# Mutating a nanobody against CysN/CysC

The target is the bifunctional enzyme CysN/CysC from Paraburkholderia ultramafica, possibly just one domain of it.

Target sequence: MLREAAPEPAKKLEADLCWFDDTPLSTQRKYLLRQTTNTVIARIGAIKQVLDVHTLSHATDRHDLTMNDIGRVSLTLQKPIVADAYDSHPGTGAFVLIDEATHHTVAAGMIREFSA

Starting nanobody (numbered sequentially, not by an antibody scheme): DVQLVESGGGSVQAGGSLRLSCAASGKTSDILAMGWFRQAPGKEREGVAAGNRFNGGTYYADSVKGRFTVSLDNAENTVYLQMNSLKPEDTALYYCAAFEFASSRDGGRSLTAYWGQGTQVTVSS

The two are predicted to dock like this:
Amino acid sequence: MLREAAPEPAKKLEADLCWFDDTPLSTQRKYLLRQTTNTVIARIGAIKQVLDVHTLSHATDRHDLTMNDIGRVSLTLQKPIVADAYDSHPGTGAFVLIDEATHHTVAAGMIREFSA
Amino acid sequence: DVQLVESGGGSVQAGGSLRLSCAASGKTSDILAMGWFRQAPGKEREGVAAGNRFNGGTYYADSVKGRFTVSLDNAENTVYLQMNSLKPEDTALYYCAAFEFASSRDGGRSLTAYWGQGTQVTVSS
């Protein structure tokens, strides 16, 4: 039995992502998460860590991500998706976020962990 | 853990070009950004250029803007630094660096940085 052969359905994820949009990330907005052929509604639950590329420093008290920031975030999906962590399967462990209201692609991400 | 191996350093006349490369090996999937730092004798190490892994967004020190270009090859886990219009003041030991978020078990409140051994760049007038 091969553990890494079967993707797991998941509704809660931890991911690293880079923000691409002029409008900062909001935990109050719905986003569309697009992964492979799946598109599901997602909300960002928490911003856990932020890397500011311009200073290469950790910023601990930020409540948003702005353009080019990298963050570790939690995501809650409206429906489970079948995915793997990026380390195992980059093709299914990668995603984009699309702002539901503007239809702009606002982030690219790498799934790091699943949570119950 | 991540290991970094630099190459491409050497000696060149002012106005010349060099291309540095740095290959990462080990557990590279957690790397979020890679870049280049340099240290001249008697001076502090300074940042030169960096790129983020997601979209190739870049940072450059003012002293190298327009002359140096950083780029990432995510498939090869390799960062490059194209150095054009080199000046004697660019002479330094150039270090590759890679950054990831520190382990959540350790509080996750800082970056972990990995460093290469450095490659010498010498620019003669």

All structures and outcomes here are computed predictions, and no binding has been measured.

## Round 1

The binder changes S to Y at position 29 (CDR1) and G to A at 57 (CDR2). S29 hydrogen-bonds to target D87 and, through backbone, R112, while G57 has no steady contact.

Predicted binding is stronger, and this becomes the working design. Y29 lies against target Y86, D87 and P90, and A57 meets target N68. Both add contact surface, so either could be responsible.

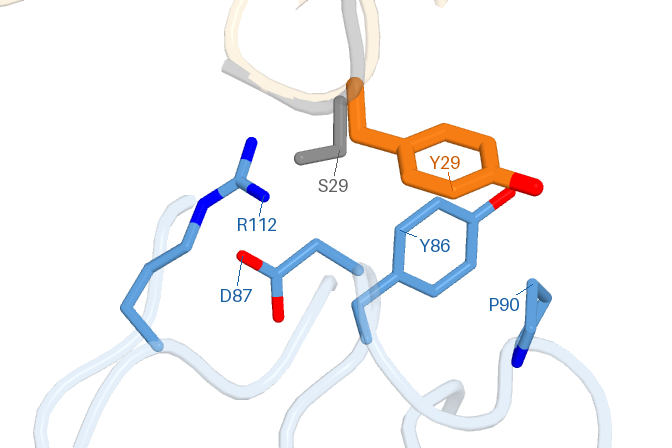
S to Y at 29 near target Y86, D87, P90 and R112, with the old side chain gray, the new one orange and target residues blue. In every panel, a dashed line is a polar contact in that particular model; only those that persist from model to model count as bonds in the text.

## Round 2

Next come D to N at position 30 and F to L at 54 (CDR2). D30 forms a salt bridge with target R112 but sits near the like-charged D87. F54 covers target L17, C18, I70, A108 and M110.

The pair ranks worse and is dropped. N30 retains a hydrogen bond to R112, while L54 loses I70 and A108. Leucine may be too small for this hydrophobic patch.

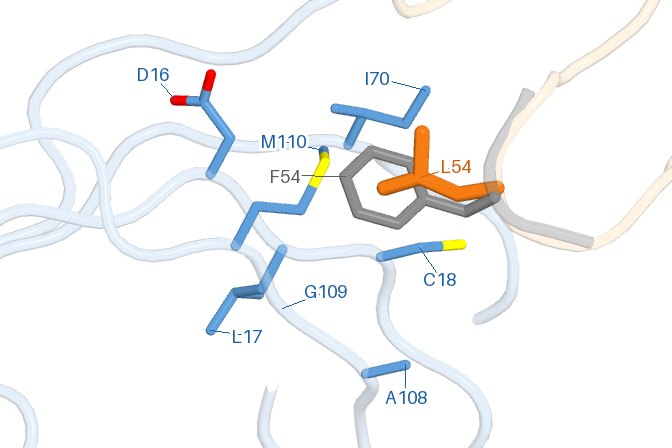
F to L at 54, with target L17, C18, I70, A108 and M110.

## Round 3

The mutations are A to R at position 57, which touches target N68, and A to I at 102 (CDR3), which grazes target Q49.

They are predicted to impair binding, so neither stays. R57 still touches N68 and I102 gains a backbone hydrogen bond to Q49, but binder N55 leaves target F20. The extra bulk may shift the loops.

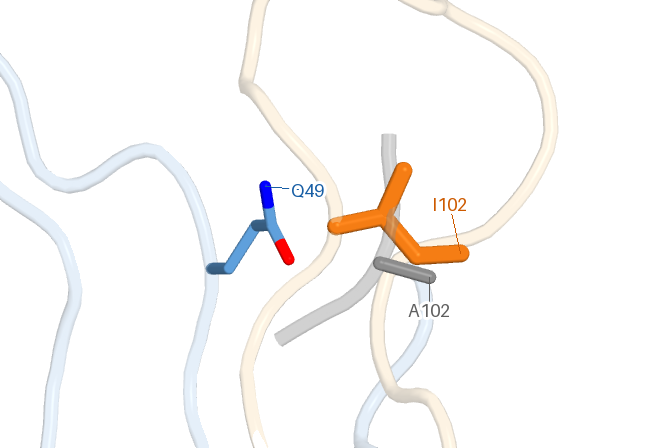
A to I at 102, beside target Q49.

## Round 4

This round combines L to F at position 32 (CDR1), F to S at 54 and F to L at 101 (CDR3). L32 touches target D16, L51 and I70, and F54 covers the patch around target C18. F101 spans target D16, Q49 to L51 and I70 to R72.

The variant is far inferior by the score and is discarded. It has no reliable pose. Removing both extensively packed rings is a plausible cause, though F32 could also crowd the site.

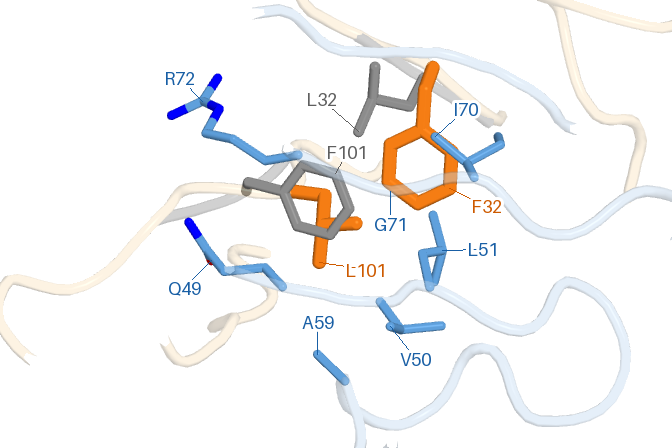
F to L at 101 and L to F at 32, overlaid on the earlier design's pose, near target Q49, L51, I70 and R72.

## Round 5

Here the binder takes A to I at position 50 and N to F at 55 in CDR2, plus S to I at both 104 and 110 in CDR3. A50 touches target L56, and N55 rests on target F20 and hydrogen-bonds to N68. S104 has no steady partner, and S110 brushes target Q49 and T60.

Predicted binding is much weaker, and the working design stands. The model cannot place this variant with confidence. F55 cannot make the side-chain bond to N68, but any of these larger residues might obstruct the fit.

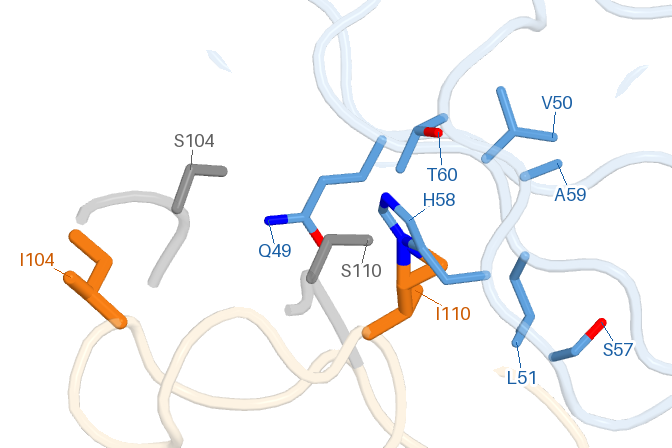
S to I at 110 and 104, with target Q49, L51, H58 and T60.

## Round 6

The set is D to R at position 30, F to V at 54, A to G at 57 and L to I at 111 (CDR3). On the target, D30 pairs with R112, F54 covers the C18 patch, A57 touches N68, and L111 contacts L51 and H58.

It ranks far worse and is rejected. With no dependable pose, the explanation is conjecture: R30 could repel R112, and V54 offers much less surface than phenylalanine.

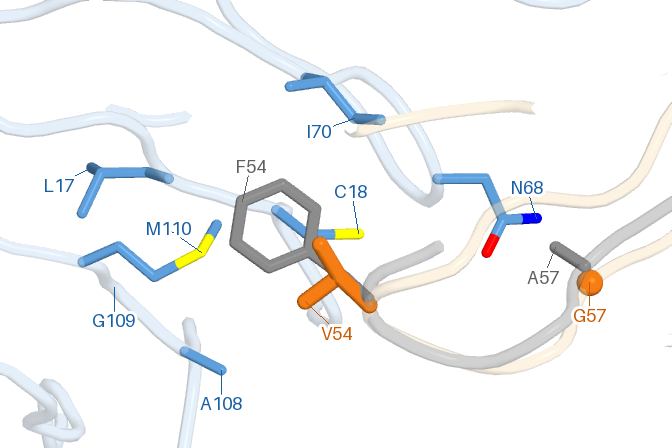
F to V at 54 and A to G at 57, near target C18, N68, I70 and M110.

## Round 7

Now the mutations are Y to F at position 29, F to S at 101 and L to I at 111. Y29 lies on target Y86, D87 and P90. F101 spans the target strands carrying Q49 and R72, and L111 meets target L51 and H58.

These are predicted to diminish binding sharply and are not kept. The pose is again uncertain. Losing the ring at 101 is the most drastic chemical change and the likeliest cause, though it is not isolated.

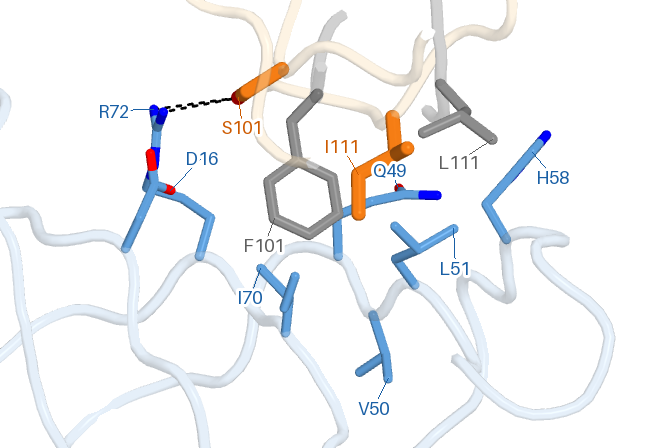
F to S at 101 and L to I at 111, with target Q49, L51, H58 and R72.

## Round 8

D to S at position 30 comes with three CDR3 mutations: S to P at 104, R to D at 109 and S to R at 110. D30 sits between target R112 and D87, S110 grazes target Q49 and T60, and S104 and R109 lack steady contacts.

The combination is predicted to improve binding, and all four are carried forward. P104 reaches target R72, S30 only brushes R112, R110 grazes Q49, and D109 has no steady partner. The salt bridge at 30 appears dispensable. Less repulsion from D87 or a loop stiffened by proline could explain the gain.

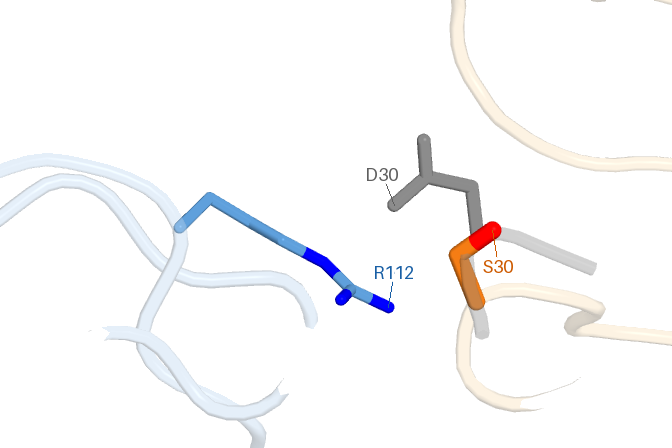
D to S at 30, beside target R112.

## Round 9

The binder changes I to L at position 31 (CDR1), N to S at 55 and A to V at 113 (CDR3). Only N55 has steady contacts, with target F20 and N68.

Predicted binding is about the same, so the working design is unchanged. S55 keeps both the F20 contact and the N68 hydrogen bond, suggesting that serine can stand in for asparagine. L31 and V113 stay off the target.

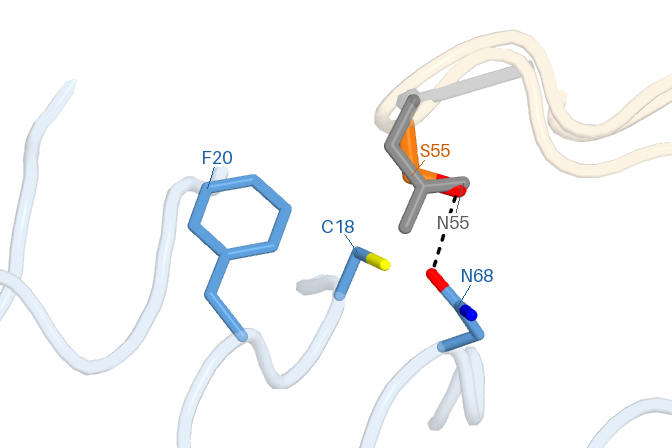
N to S at 55, with target C18, F20 and N68.

## Round 10

This round tries N to H at position 55, F to S at 101 and L to Q at 111. N55 bonds to target N68, F101 spreads between target Q49 and R72, and L111 touches target L51, S57 and H58.

The variant ranks much worse and is set aside. H55 touches target C18 and F20 but loses the N68 bond, and Q111 has no steady contact. S101 hydrogen-bonds to target D16 and R72, which probably cannot repay the lost packing.

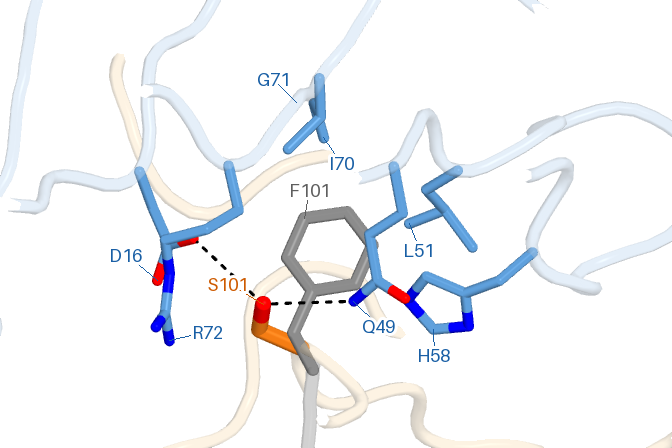
F to S at 101, with target D16, Q49, L51, I70 and R72.

## Round 11

N to S at position 55 and A to V at 113 return, now with T to I at 112 (CDR3). N55 contacts target F20 and N68, while binder T112 and A113 have no steady partners.

Superior by the score, this becomes the working design. S55 preserves its contacts, and binder I112 and V113 remain off the target. Elsewhere, binder F54 gains target F20 and binder F99 gains target L51. Comparison with round 9 suggests that I112 helps indirectly or that L31 masked a benefit.

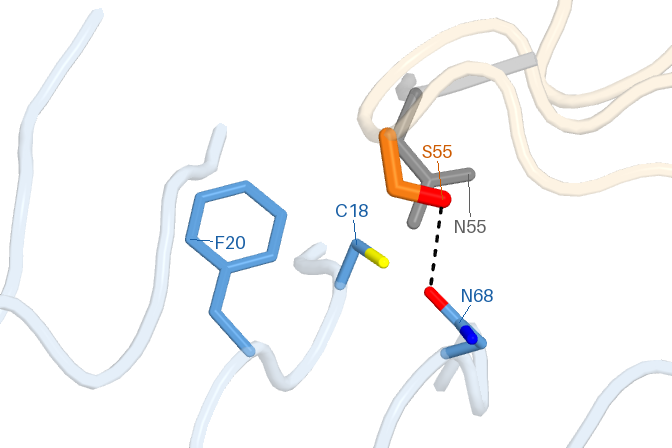
N to S at 55, near target C18, F20 and N68.

## Round 12

The mutations are Y to F at position 29, F to M at 54, Y to H at 59 (CDR2) and L to R at 111. Y29 now just grazes target M110, and F54 covers the C18 patch. Y59 touches target V53 and bonds to the N68 backbone, while L111 contacts target L51 and L56 to H58.

Predicted binding is weaker, and none is retained. F29 touches target Y86 and D87, but M54 loses target F20 and A108, and H59 loses the N68 bond. R111 bonds to the target S57 backbone yet leaves L56. Reduced hydrophobic coverage may outweigh the gains.

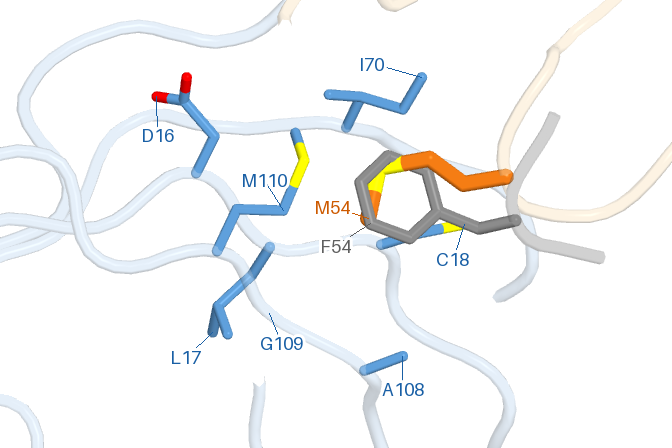
F to M at 54, with target L17, C18, I70 and A108.

## Round 13

Next are S to R at position 55, which contacts target F20 and N68, and L to Y at 111, which sits against target L51 and L56 to H58.

The pair is predicted to impair binding severely and is dropped. R55 keeps its partners and adds target C18, while Y111 loses L56 but bonds to the target S57 backbone. However, binder N52 and A57 lose N68, and binder Y59 loses target V53. The larger side chains may push CDR2 out of place.

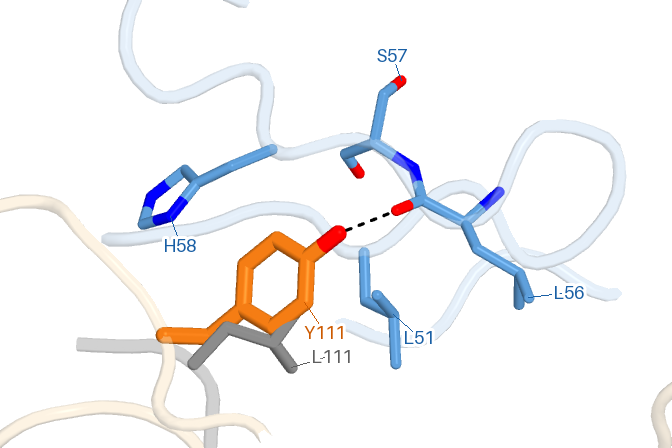
L to Y at 111, with target L51, L56, S57 and H58.

## Round 14

CDR3 receives F to W at position 99, S to H at 103 and R to P at 105. F99 touches target L51, V53 and L56, S103 brushes target R112, and R105 forms a salt bridge with target E113.

This ranks worse, leaving the working design in place. H103 rests on R112, but W99 loses V53 and P105 has no steady contact. The missing salt bridge is one plausible cost, and tryptophan may be too bulky.

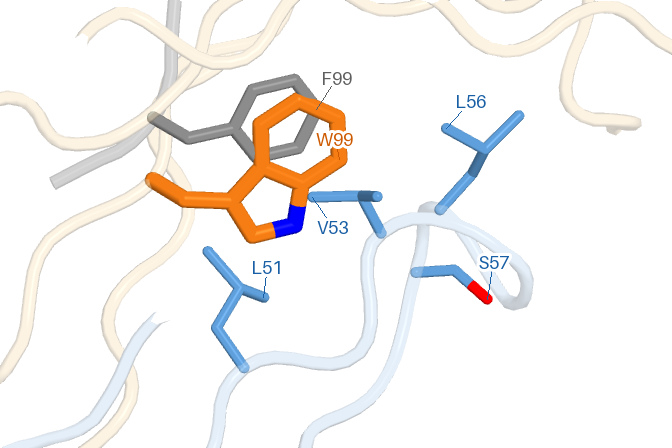
F to W at 99, with target L51, V53 and L56.

## Round 15

The binder changes N to I at position 52 (CDR2), S to M at 55 and D to H at 109. N52 touches target I70, and both N52 and S55 hydrogen-bond to target N68. D109 touches target Q49 and makes a backbone bond with H58.

Predicted binding is far weaker, so the set is rejected. No convincing pose emerges. Neither I52 nor M55 can replace the side-chain bonds to N68, which may be the problem.

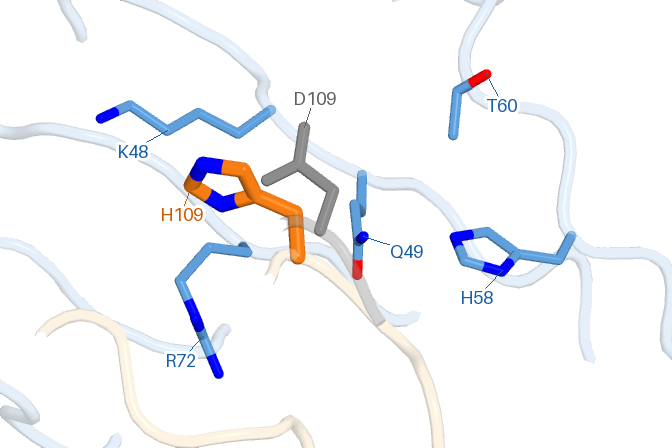
D to H at 109, near target K48, Q49 and H58.

## Round 16

This round brings S to W at position 30, A to Q at 57 and F to V at 99. S30 skims target R112, A57 touches target N68, and F99 contacts target L51, V53 and L56.

Together they are predicted to boost binding and form the new working design. W30 lies against target M110 and R112, Q57 adds a hydrogen bond to N68, and V99 retains L51 and L56. Binder K27 also gains a salt bridge with target D87. Tryptophan's broad face and glutamine's amide both suit their partners, but the credit cannot be divided.

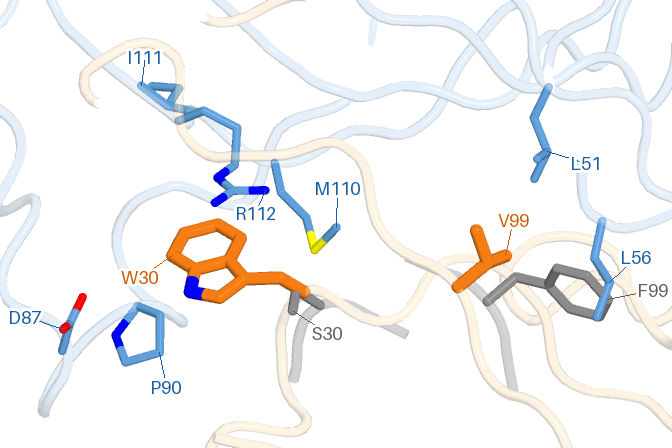
S to W at 30 and F to V at 99, with target L51, L56, M110 and R112.

## Round 17

The mutations are S to N at position 55 and F to D at 101. S55 bonds to target N68. F101 covers target Q49 to L51, G71 and R72, with a backbone bond to R112.

The variant is far inferior by the score and is not kept. N55 keeps the N68 bond and touches target F20. D101 bonds to Q49 and forms a salt bridge with R72, but loses V50, L51 and G71 and sits near the negative target D16. Since earlier working designs tolerate N55, the aspartate is the likelier cause.

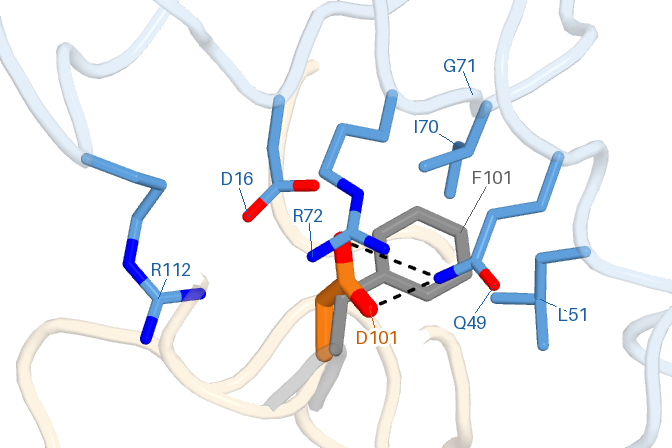
F to D at 101, with target D16, Q49, L51 and R72.

## Round 18

Here Y to E at position 29 and W to M at 30 join E to Y at 100 (CDR3) and R to Q at 110. Y29 touches target P90 and M110 and bonds to the P90 backbone, while W30 covers target M110 and R112. E100 has no steady partner, and R110 grazes target Q49 and H58.

The set ranks worse and is dropped. E29 touches only target Y86, and M30 contacts target D87 and R112, so both lose M110. Y100 and Q110 make only glancing contact, and binder K27 loses its salt bridge. Removing both aromatics and adding negative charge near D87 may explain the decline.

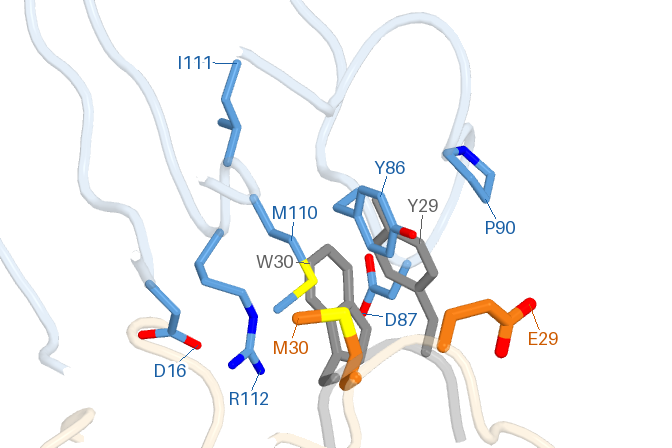
W to M at 30 and Y to E at 29, with target Y86, D87, P90, M110 and R112.

## What the predictions favor

The best design comes from round 16 and carries the mutations of rounds 1, 8, 11 and 16. It ranks far better than the start, with a confidently predicted interface.

Final sequence: DVQLVESGGGSVQAGGSLRLSCAASGKTYWILAMGWFRQAPGKEREGVAAGNRFSGQTYYADSVKGRFTVSLDNAENTVYLQMNSLKPEDTALYYCAAVEFASPRDGGDRLIVYWGQGTQVTVSS

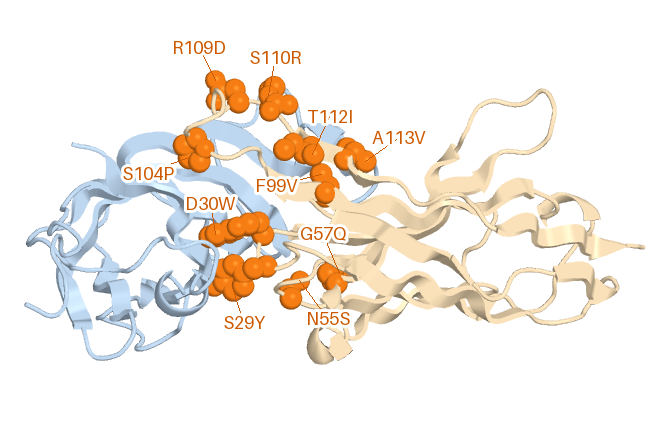
The final complex, with the target pale blue, the binder pale orange and side chains that differ from the start as orange spheres.

The predictions favor phenylalanine at binder 54, on the hydrophobic patch around target C18, I70 and M110, and at binder 101, across the strands bearing target L51 and R72. Leucine is preferred at binder 111, against target L51. Every variant replacing one of these ranks worse, though always alongside other mutations.

Target N68 appears to want hydrogen-bonding partners: binder N52, a small polar residue such as serine at 55, and glutamine at 57. In CDR1, aromatic Y29 and W30 cover target P90, M110 and R112, while K27 pairs with target D87. In CDR3, valine suffices at 99, P104 meets target R72, and R105 pairs with target E113.

The modelled results argue against bulky residues at binder 55, negative charge at 29 or 101, and giving up the packing at 54, 101 or 111, even for a new hydrogen bond or salt bridge.